Designing a minibinder against a Tumebacillus BsuPI domain protein

The site on this target, an intracellular proteinase inhibitor BsuPI domain-containing protein from Tumebacillus, posed a problem of mixed chemistry. Its strands and loops interspersed methionines and valines with glycines, polar side chains and charges of both signs. A partner had to cover nonpolar surface while compensating any polar groups it cut off from water. The starting binder had 92 residues and met the site mainly with its own strands. All structures here, and every gain, loss or tie, came from computation rather than measurement.

Target sequence: MKKAMTVLLSCAMLFAFTGCGAKDATTGQSDQPAASQNEVPGLFHKAESNGIEIVLKASKIKQKPNEELTVQAQIRNTTDKTLFVQTTNGCDPGVRISIPTTSGQFVPVQDGEPQMCTEVMGVKELKPNQTIMNTVKLQPQDIKPGTYDIVATVNLTSMDHGMMNTEPPKVIETKAQITIVE

Starting binder sequence: MELVIADDDDLVELINEYEEGGRKFYEYRLKVDGEYYSLYINVLDDDDGEERYLVAVFRNRQLRFLKRADSEEEVVETVKEAIRRLREERRQ

Predicted starting complex, target first:
């Protein structure tokens, strides 16, 4: 049945389902009460640096090599001043998620297809107590058993009121490990 | 957003318009004295219903200029200021 009238404006513009652009309501809803029984625990890691709190979550702390992994990073400005973060491509909302490897790769996917990102650069304001969240799904490709670092990265910059800015951004990272077994 | 810059050697060309996470971006190619830059105009939040903008210029993925503007008219002036400063830097 399709009562497609679910124009879901409540998604606050962020999309939540089957293709209409309003994506989001599913962000941050990574647990399923009934499905959490007998499940491998998820990853939770929290760190703070330079006025930015980073919370890093992953769907599992241990999994098989072929399983999709969901990772979420949320940043929050813990200061009373507006901060500015640089974005590095169209998929970067202000915090980036990566898993470095020496062989194989963790491929970002959307609906099972590799995620495509424009190379657009940008800067966003992050007001006091404001948050930015990034949720990605990663499909392992040729990943061997072992431990891997999930890295969340933020480029923090200062505002220059009309002066030419020659200062590089301050790179803030935090890491947490997952294990691939079998 | 349309930007009218009336200088023979300067170019501001709209490349794309994006909407992500409830925010709107305008991307332009900016040419100043033969050098190319990326100009982004971010429409900031809608507090109190007033439009605010963040004007950013990049070159080689490095932020070169950043300034807030509080109206479309101020965006134009801010872009002109960015152009002047980029030109001054080249002549130093």
């Amino acid at each position: 049945m399709k009562k497609a009238m679910t124009v879901l404006l409540s998604c606050a513009m962020l999309f939540a389902f089957t293709g209409c652009g309003a994506k989001d309501a599913t962000t941050g809803q990574s647990d399923q009460p009934a499905a959490s029984q007998n499940e491998v625990p998820g990853l939770f890691h929290k760190a703070e640096s330079n006025g930015i709190e980073i919370v890093l979550k992953a769907s599992k702390i241990k999994q098989k090599p072929n399983e999709e992994l969901t990772v979420q990073a949320q940043i929050r400005n813990t200061t009373d001043k507006t901060l500015f973060v640089q974005t590095t491509n169209g998929c970067d909302p202000g915090v980036r998620i990566s898993i470095p490897t020496t062989s194989g790769q963790f491929v970002p996917v959307q609906d099972g297809e590799p995620q495509m990102c424009t190379e657009v650069m940008g800067v966003k304001e992050l007001k006091p107590n404001q948050t930015i969240m990034n949720t990605v799904k990663l499909q392992p490709q040729d990943i061997k058993p072992g431990t891997y670092d999930i890295v969340a990265t933020v480029n923090l910059t200062s505002m220059d009121h009309g002066m030419m800015n020659t200062e590089p951004p301050k790179v803030i990272e935090t890491k947490a490990q997952i294990t691939i077994v079998e | 957003m349309e930007l009218v810059i009336a200088d023979d050697d300067d170019l501001v060309e709209l490349i794309n318009e994006y909407e992500e996470g409830g925010r709107k971006f305008y991307e332009y190619r900016l040419k100043v004295d033969g050098e190319y830059y990326s100009l982004y105009i971010n429409v900031l939040d809608d507090d109190d219903g007033e439009e605010r903008y963040l004007v950013a210029v990049f070159r080689n993925r490095q932020l070169r200029f950043l300034k807030r503007a509080d109206s479309e008219e101020e965006v134009v002036e801010t872009v002109k200021e960015a152009i002047r400063r980029l030109r001054e830097e080249r002549r130093q």

Each variant was made by substitution in the parent, the best binder up to that point, and was compared with it.

1. Asp45→Glu with Leu54→Trp was computed to be strongly unfavorable. In the parent, Leu54 on strand 4 lay against the target's Phe84 and Val123, while Asp45, in a loop, only grazed target Lys127. The variant had no reliably predicted binding mode, so its new contacts could not be read. An indole may have been too bulky for the space leucine filled, although the two substitutions were not separated.

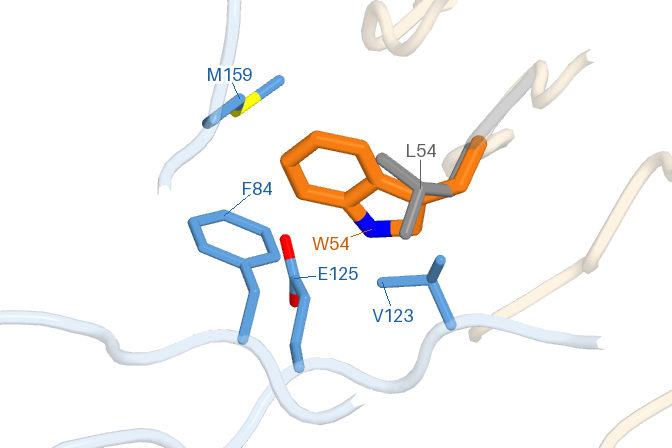
Leu54→Trp, with the variant overlaid on the parent's pose near target Phe84, Val123, Glu125 and Met159; the old side chain is gray, the new one orange and the target's residues blue. Each close-up shows one of several predicted models, with close polar atoms joined by dashes; the description keeps to bonds found in a majority of the models.

2. Phe58→Tyr with Arg68→Trp scored far below the parent. Phe58, on strand 4, had covered the target's Met121, Gly122 and Val123, and Arg68, on strand 5, had formed a salt bridge with target Glu125. This variant could not be placed with confidence either. Tyrosine added a hydroxyl beside a largely nonpolar patch, and tryptophan removed the charge that paired with the glutamate. Either could have been costly.

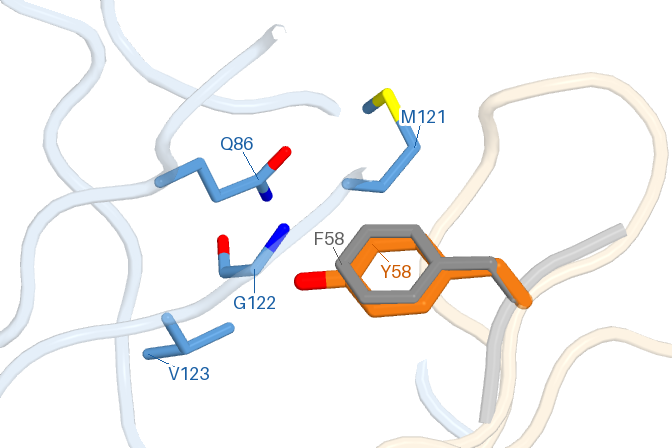
Phe58→Tyr, with the variant overlaid on the parent's pose beside target Gln86, Met121, Gly122 and Val123.

3. The variant with Phe58→Ile and Leu86→Ile was predicted to bind much more weakly. Its position on the target was uncertain. Besides the ring over target Met121 to Val123, it had replaced the helix leucine that rested on target Met164. Isoleucine kept both positions hydrophobic, so shape seemed the likelier problem: it lacks a flat ring face, and its β-branch suits a helix less well than leucine does.

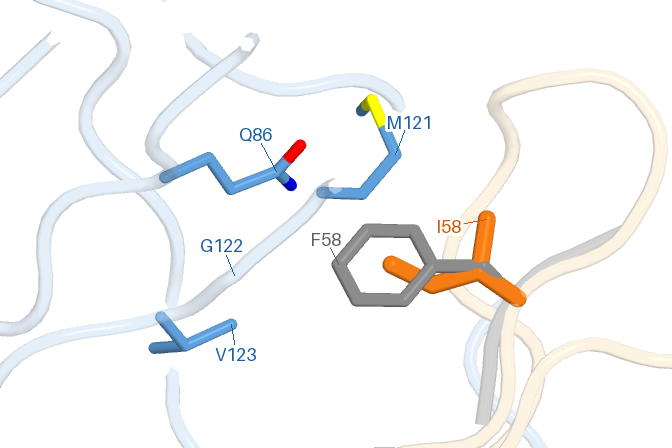
Phe58→Ile, with the variant superimposed on the parent's pose near target Gln86, Met121, Gly122 and Val123.

4. Leu44→His with Asp45→Ala was computed to be about neutral. Leu44, on strand 3, had leaned against the target's Glu125, which histidine only brushed. Ala45 gave up the aspartate's faint contact with target Lys127, and binder Tyr40 lost its hydrogen bond to the backbone of target Met121. These interactions apparently contributed little, unless opposing effects cancelled. The parent was kept.

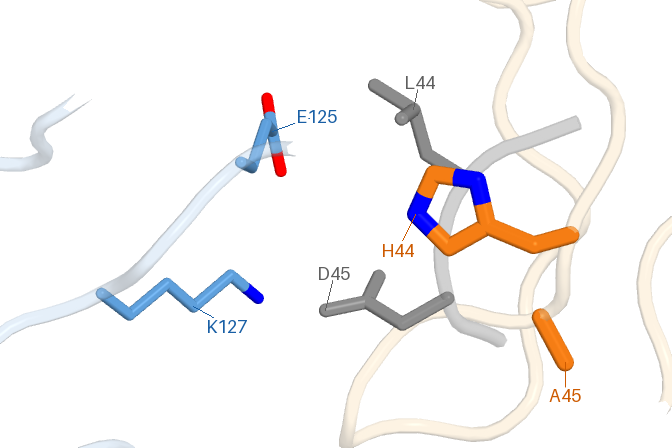
Leu44→His and Asp45→Ala, shown with target Glu125 and Lys127.

5. Glu27→Arg with Arg68→Lys was computed to be highly unfavorable. Glu27, on strand 2, had been at the fringe of the target's Val120, and no dependable complex emerged for the variant. Lysine preserved the charge at position 68, but its shorter reach and single amine may have served target Glu125 less well than a guanidinium group. The charge reversal at position 27 could equally have been responsible.

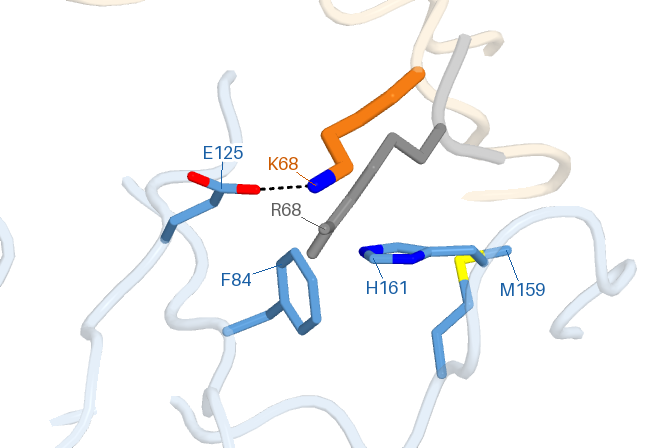
Arg68→Lys, shown with target Phe84, Glu125, Met159 and His161.

6. Phe58→Ile, this time with Leu63→Phe, scored below the parent. Leu63, on strand 5, had shared the target's Val123 with Phe58, so the pair rearranged the hydrophobic cover of that valine. The resulting pose was too uncertain to interpret. Both variants containing Ile58 had now fallen short, which suggested a preference for the ring there, though each carried a second substitution.

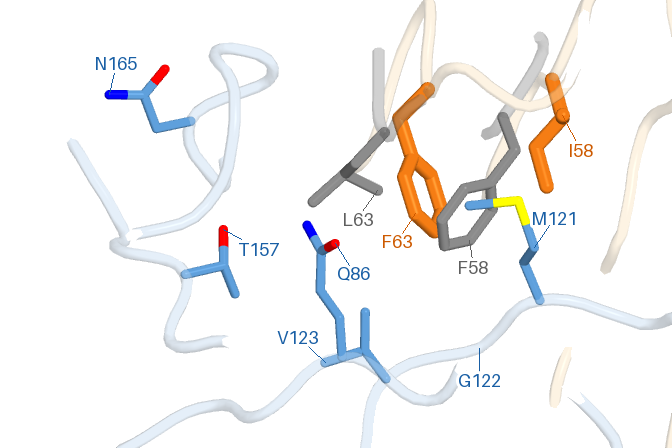
Leu63→Phe and Phe58→Ile, shown with target Gln86, Met121, Gly122, Val123, Thr157 and Asn165.

7. Glu20→Arg alone was predicted to bind far more weakly. Glu20, on strand 1, had made only glancing contact with the target's Gly90 and Cys91, yet the variant lost any well-defined placement. So light a contact did not explain so large an effect. A longer, positive side chain may have fitted poorly against that loop, or disturbed the charge balance of the binder's own sheet.

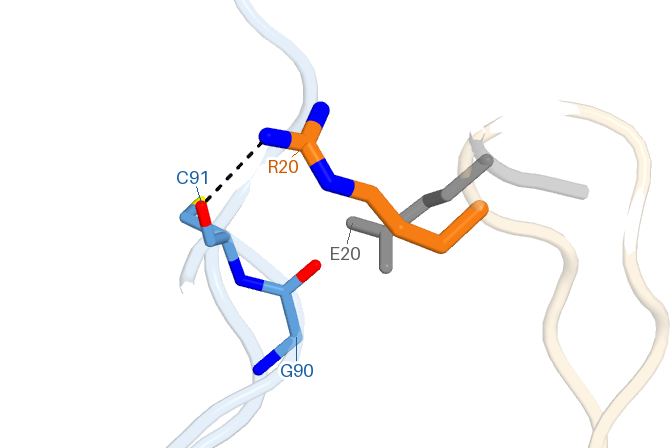
Glu20→Arg, shown with target Gly90 and Cys91.

8. Tyr18→His with Tyr40→Val was computed to be favorable. Both tyrosines, on strands 1 and 3, had contacted the target's Val120, and Tyr40 had also touched target Met121 and hydrogen-bonded to its backbone. Val40 retained only the Val120 contact, His18 lay against target Thr118, and binder Glu27 now settled on Val120. Removing bulk may have let this target loop sit more comfortably on the sheet, where valine is also a good strand former. Neither substitution could be credited alone, and both passed into the new parent.

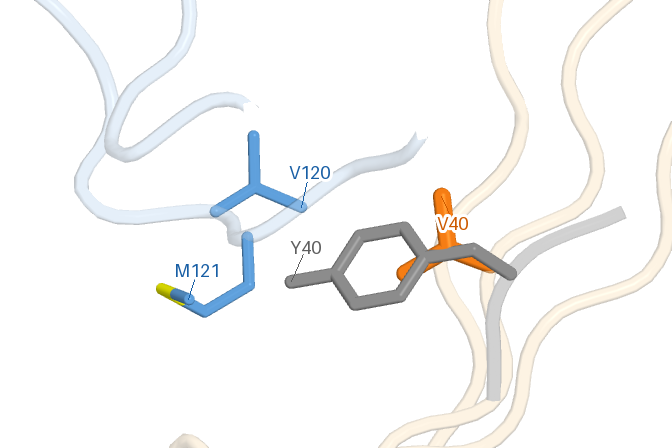
Tyr40→Val, shown with target Val120 and Met121.

9. Gln62→Thr scored level with the parent. The glutamine, on strand 5, had only skimmed the target's Thr166, and threonine made no persistent contact. Elsewhere, binder Arg52 lost both a salt bridge to target Glu125 and its proximity to the like-charged target Lys127, changes that may have offset each other. The substitution was not carried forward.

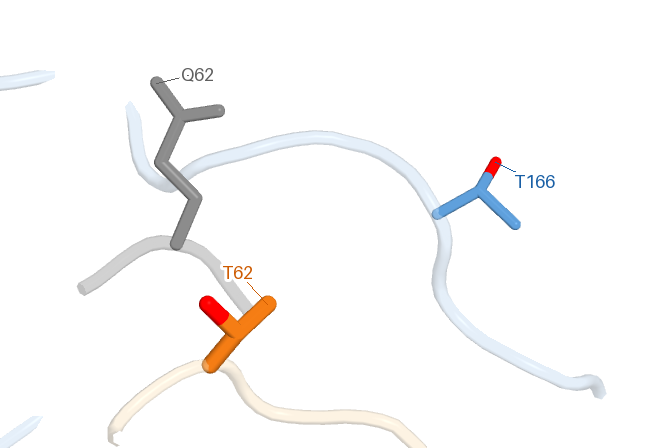
Gln62→Thr, shown with target Thr166.

10. With Leu14→Phe and Arg52→Lys, the binder was predicted to bind more tightly. Position 14, on strand 1, had no lasting target contact before or after. Lys52, on strand 4, had none either, so the arginine's attraction to target Glu125 and its repulsion from target Lys127 both disappeared. Binder Arg23 came to rest against target Lys124, while Val40 drew away from target Val120. These contacts did not clearly explain the gain, particularly as the previous variant had shed the same Arg52 interactions without benefit. Both substitutions were retained in the next parent.

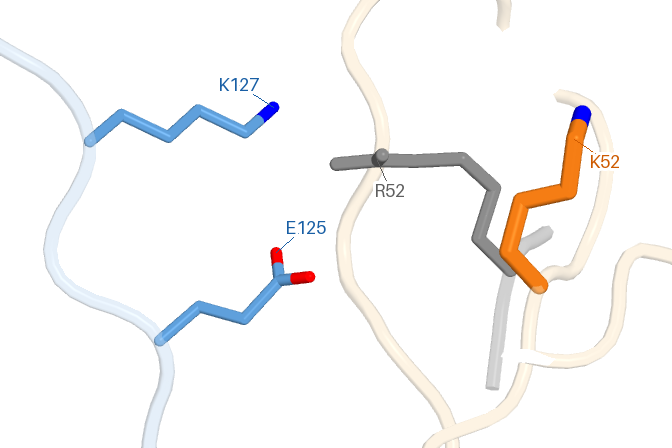
Arg52→Lys, shown with target Glu125 and Lys127.

11. Asn42→Gln scored above the parent. Asparagine, on strand 3, had scarcely reached the target's Val123, whereas glutamine hydrogen-bonded to that residue's backbone. The extra methylene probably brought the amide within range, satisfying a main-chain polar group amid hydrophobic contacts. Binder Glu20 also met target Cys117, and binder Arg23 contacted target Thr87 and bonded to the backbone of target Asn89, although Leu54 left target Phe84. This variant became the parent.

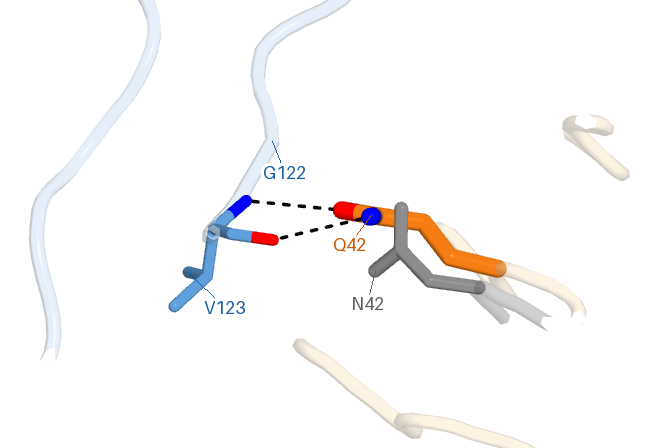
Asn42→Gln, shown with target Gly122 and Val123.

12. Glu27→Asp with Gln62→Glu was computed to be markedly unfavorable. The shorter aspartate nearly lost the target's Val120, and Glu62 no longer lay against target Pro168 as glutamine now did in the parent. Binder Glu20 also parted from target Cys91, and binder Arg23 lost its bond to the Asn89 backbone. Shortening position 27 may have uncovered the valine, while a new carboxylate close in sequence position to the contact with target Glu167's neighbor, Pro168, may have met repulsion. Their shares could not be distinguished.

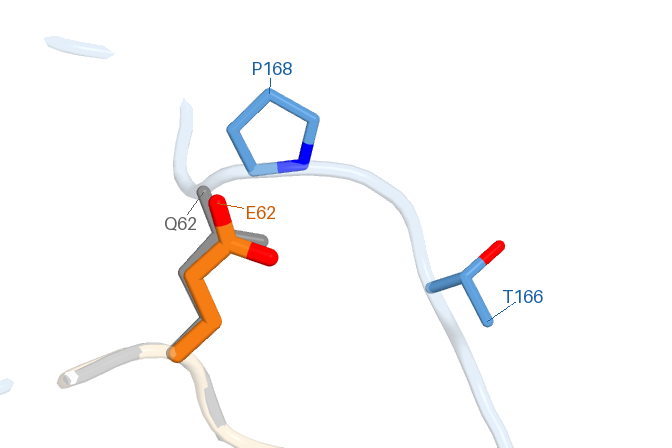
Gln62→Glu, with the parent overlaid on the variant's pose near target Thr166 and Pro168.

13. The combination of Leu63→Tyr and Arg85→Met scored well below the parent. Leu63 had nestled among the target's Val123, Thr157 and Met159. Tyrosine kept Thr157 and gained contact and a backbone hydrogen bond with target Asn165, but abandoned Val123 and Met159. On the helix, Met85 touched target Met163 as well as Met164, which arginine had already contacted, and binder His18 gained a hydrogen bond to target Thr118. The additions apparently did not repay the lost hydrophobic fit. Both aromatic replacements of Leu63 had fared poorly, though neither was tested alone.

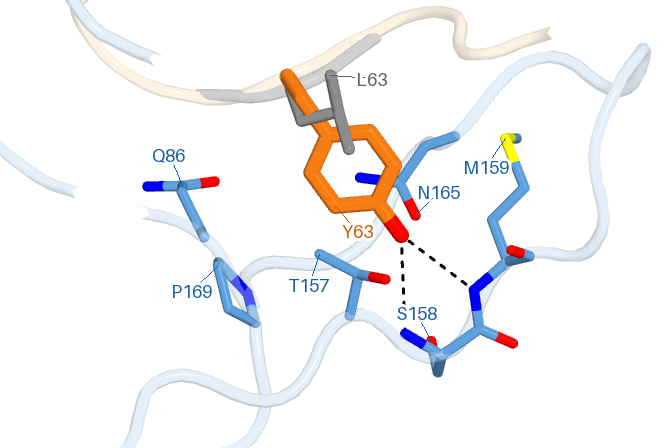
Leu63→Tyr, with the parent overlaid on the variant's pose near target Gln86, Thr157, Met159 and Asn165.

14. Gln42→Lys with Arg64→Met was predicted to weaken binding greatly. Lys42 lost the hydrogen bond to the target's Val123 backbone and hardly reached Val123 or Lys124, whose charge it shared. Met64, on strand 5, preserved the main-chain pairing with target Asn165 but could not replace the arginine side chain's bond to that backbone. Binder Leu44 gained contact with target Glu125, while binder Glu20 withdrew from target Gly90, Cys91 and Cys117. The loss of side-chain bonds to the target's main chain was a plausible cause.

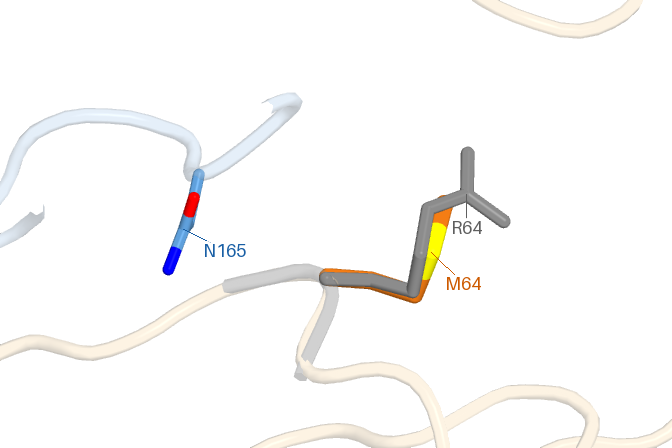
Arg64→Met, with the parent superimposed on the variant's pose beside target Asn165.

15. Arg68→Tyr was computed to be unfavorable. Tyrosine lay against the target's Phe84, Glu125 and His161 and hydrogen-bonded to Glu125, replacing the salt bridge and removing a like charge near target Lys127. Binder Phe58 gained contact with target Val123 and binder Gln62 bonded to the backbone of target Thr166, but Glu20 lost target Cys91 and Cys117, and Arg23 lost its bond to the backbone of target Asp92. Broader contact at position 68 seemingly did not make up for the arginine. With the tryptophan and lysine variants, this pointed to a preference for guanidinium in particular. The parent was kept.

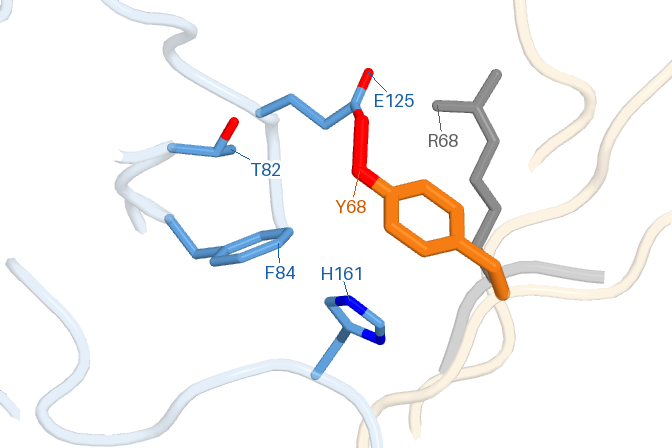
Arg68→Tyr, shown with target Thr82, Phe84, Glu125 and His161.

The best design overall was variant 11, carrying Leu14→Phe, Tyr18→His, Tyr40→Val, Asn42→Gln and Arg52→Lys. It scored far above the starting binder, and its interface was predicted with confidence.

Final binder sequence: MELVIADDDDLVEFINEHEEGGRKFYEYRLKVDGEYYSLVIQVLDDDDGEEKYLVAVFRNRQLRFLKRADSEEEVVETVKEAIRRLREERRQ

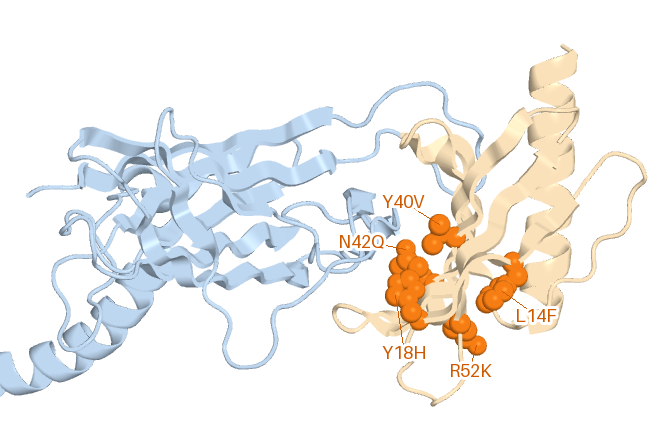
The whole final complex, with the target in pale blue, the binder in pale orange and the side chains that differ from the start as orange spheres.

The predictions favored a closely fitted hydrophobic center. Binder Phe58 covered target Met121 and Gly122, Leu63 and Leu66 shared target Val123 and Met159, and Phe65 and Leu86 met target Met164. Around target Thr118 and Val120, the smaller His18 and Val40 were together preferred to two tyrosines, with binder Phe25 and Glu27 completing the cover.

They also favored polar groups able to reach the target's backbone: Gln42 to Val123, Arg61 to Thr88, Arg64 to Asn165, Arg23 to Asn89 and Asp92, and Glu20 to Thr118. Strand 5 added main-chain bonds to target Gly162 and Asn165, and target Glu125 was best served by Arg68.

The clearest things to avoid, from single substitutions, were arginine at binder position 20 and tyrosine at 68. Paired substitutions gave more tentative warnings against tryptophan at 54, replacing Phe58, aromatic rings at 63, altering Glu27, and removing the backbone-bonding side chains at 42 and 64. Added contacts were no guarantee of tighter predicted binding when they came at the expense of these features.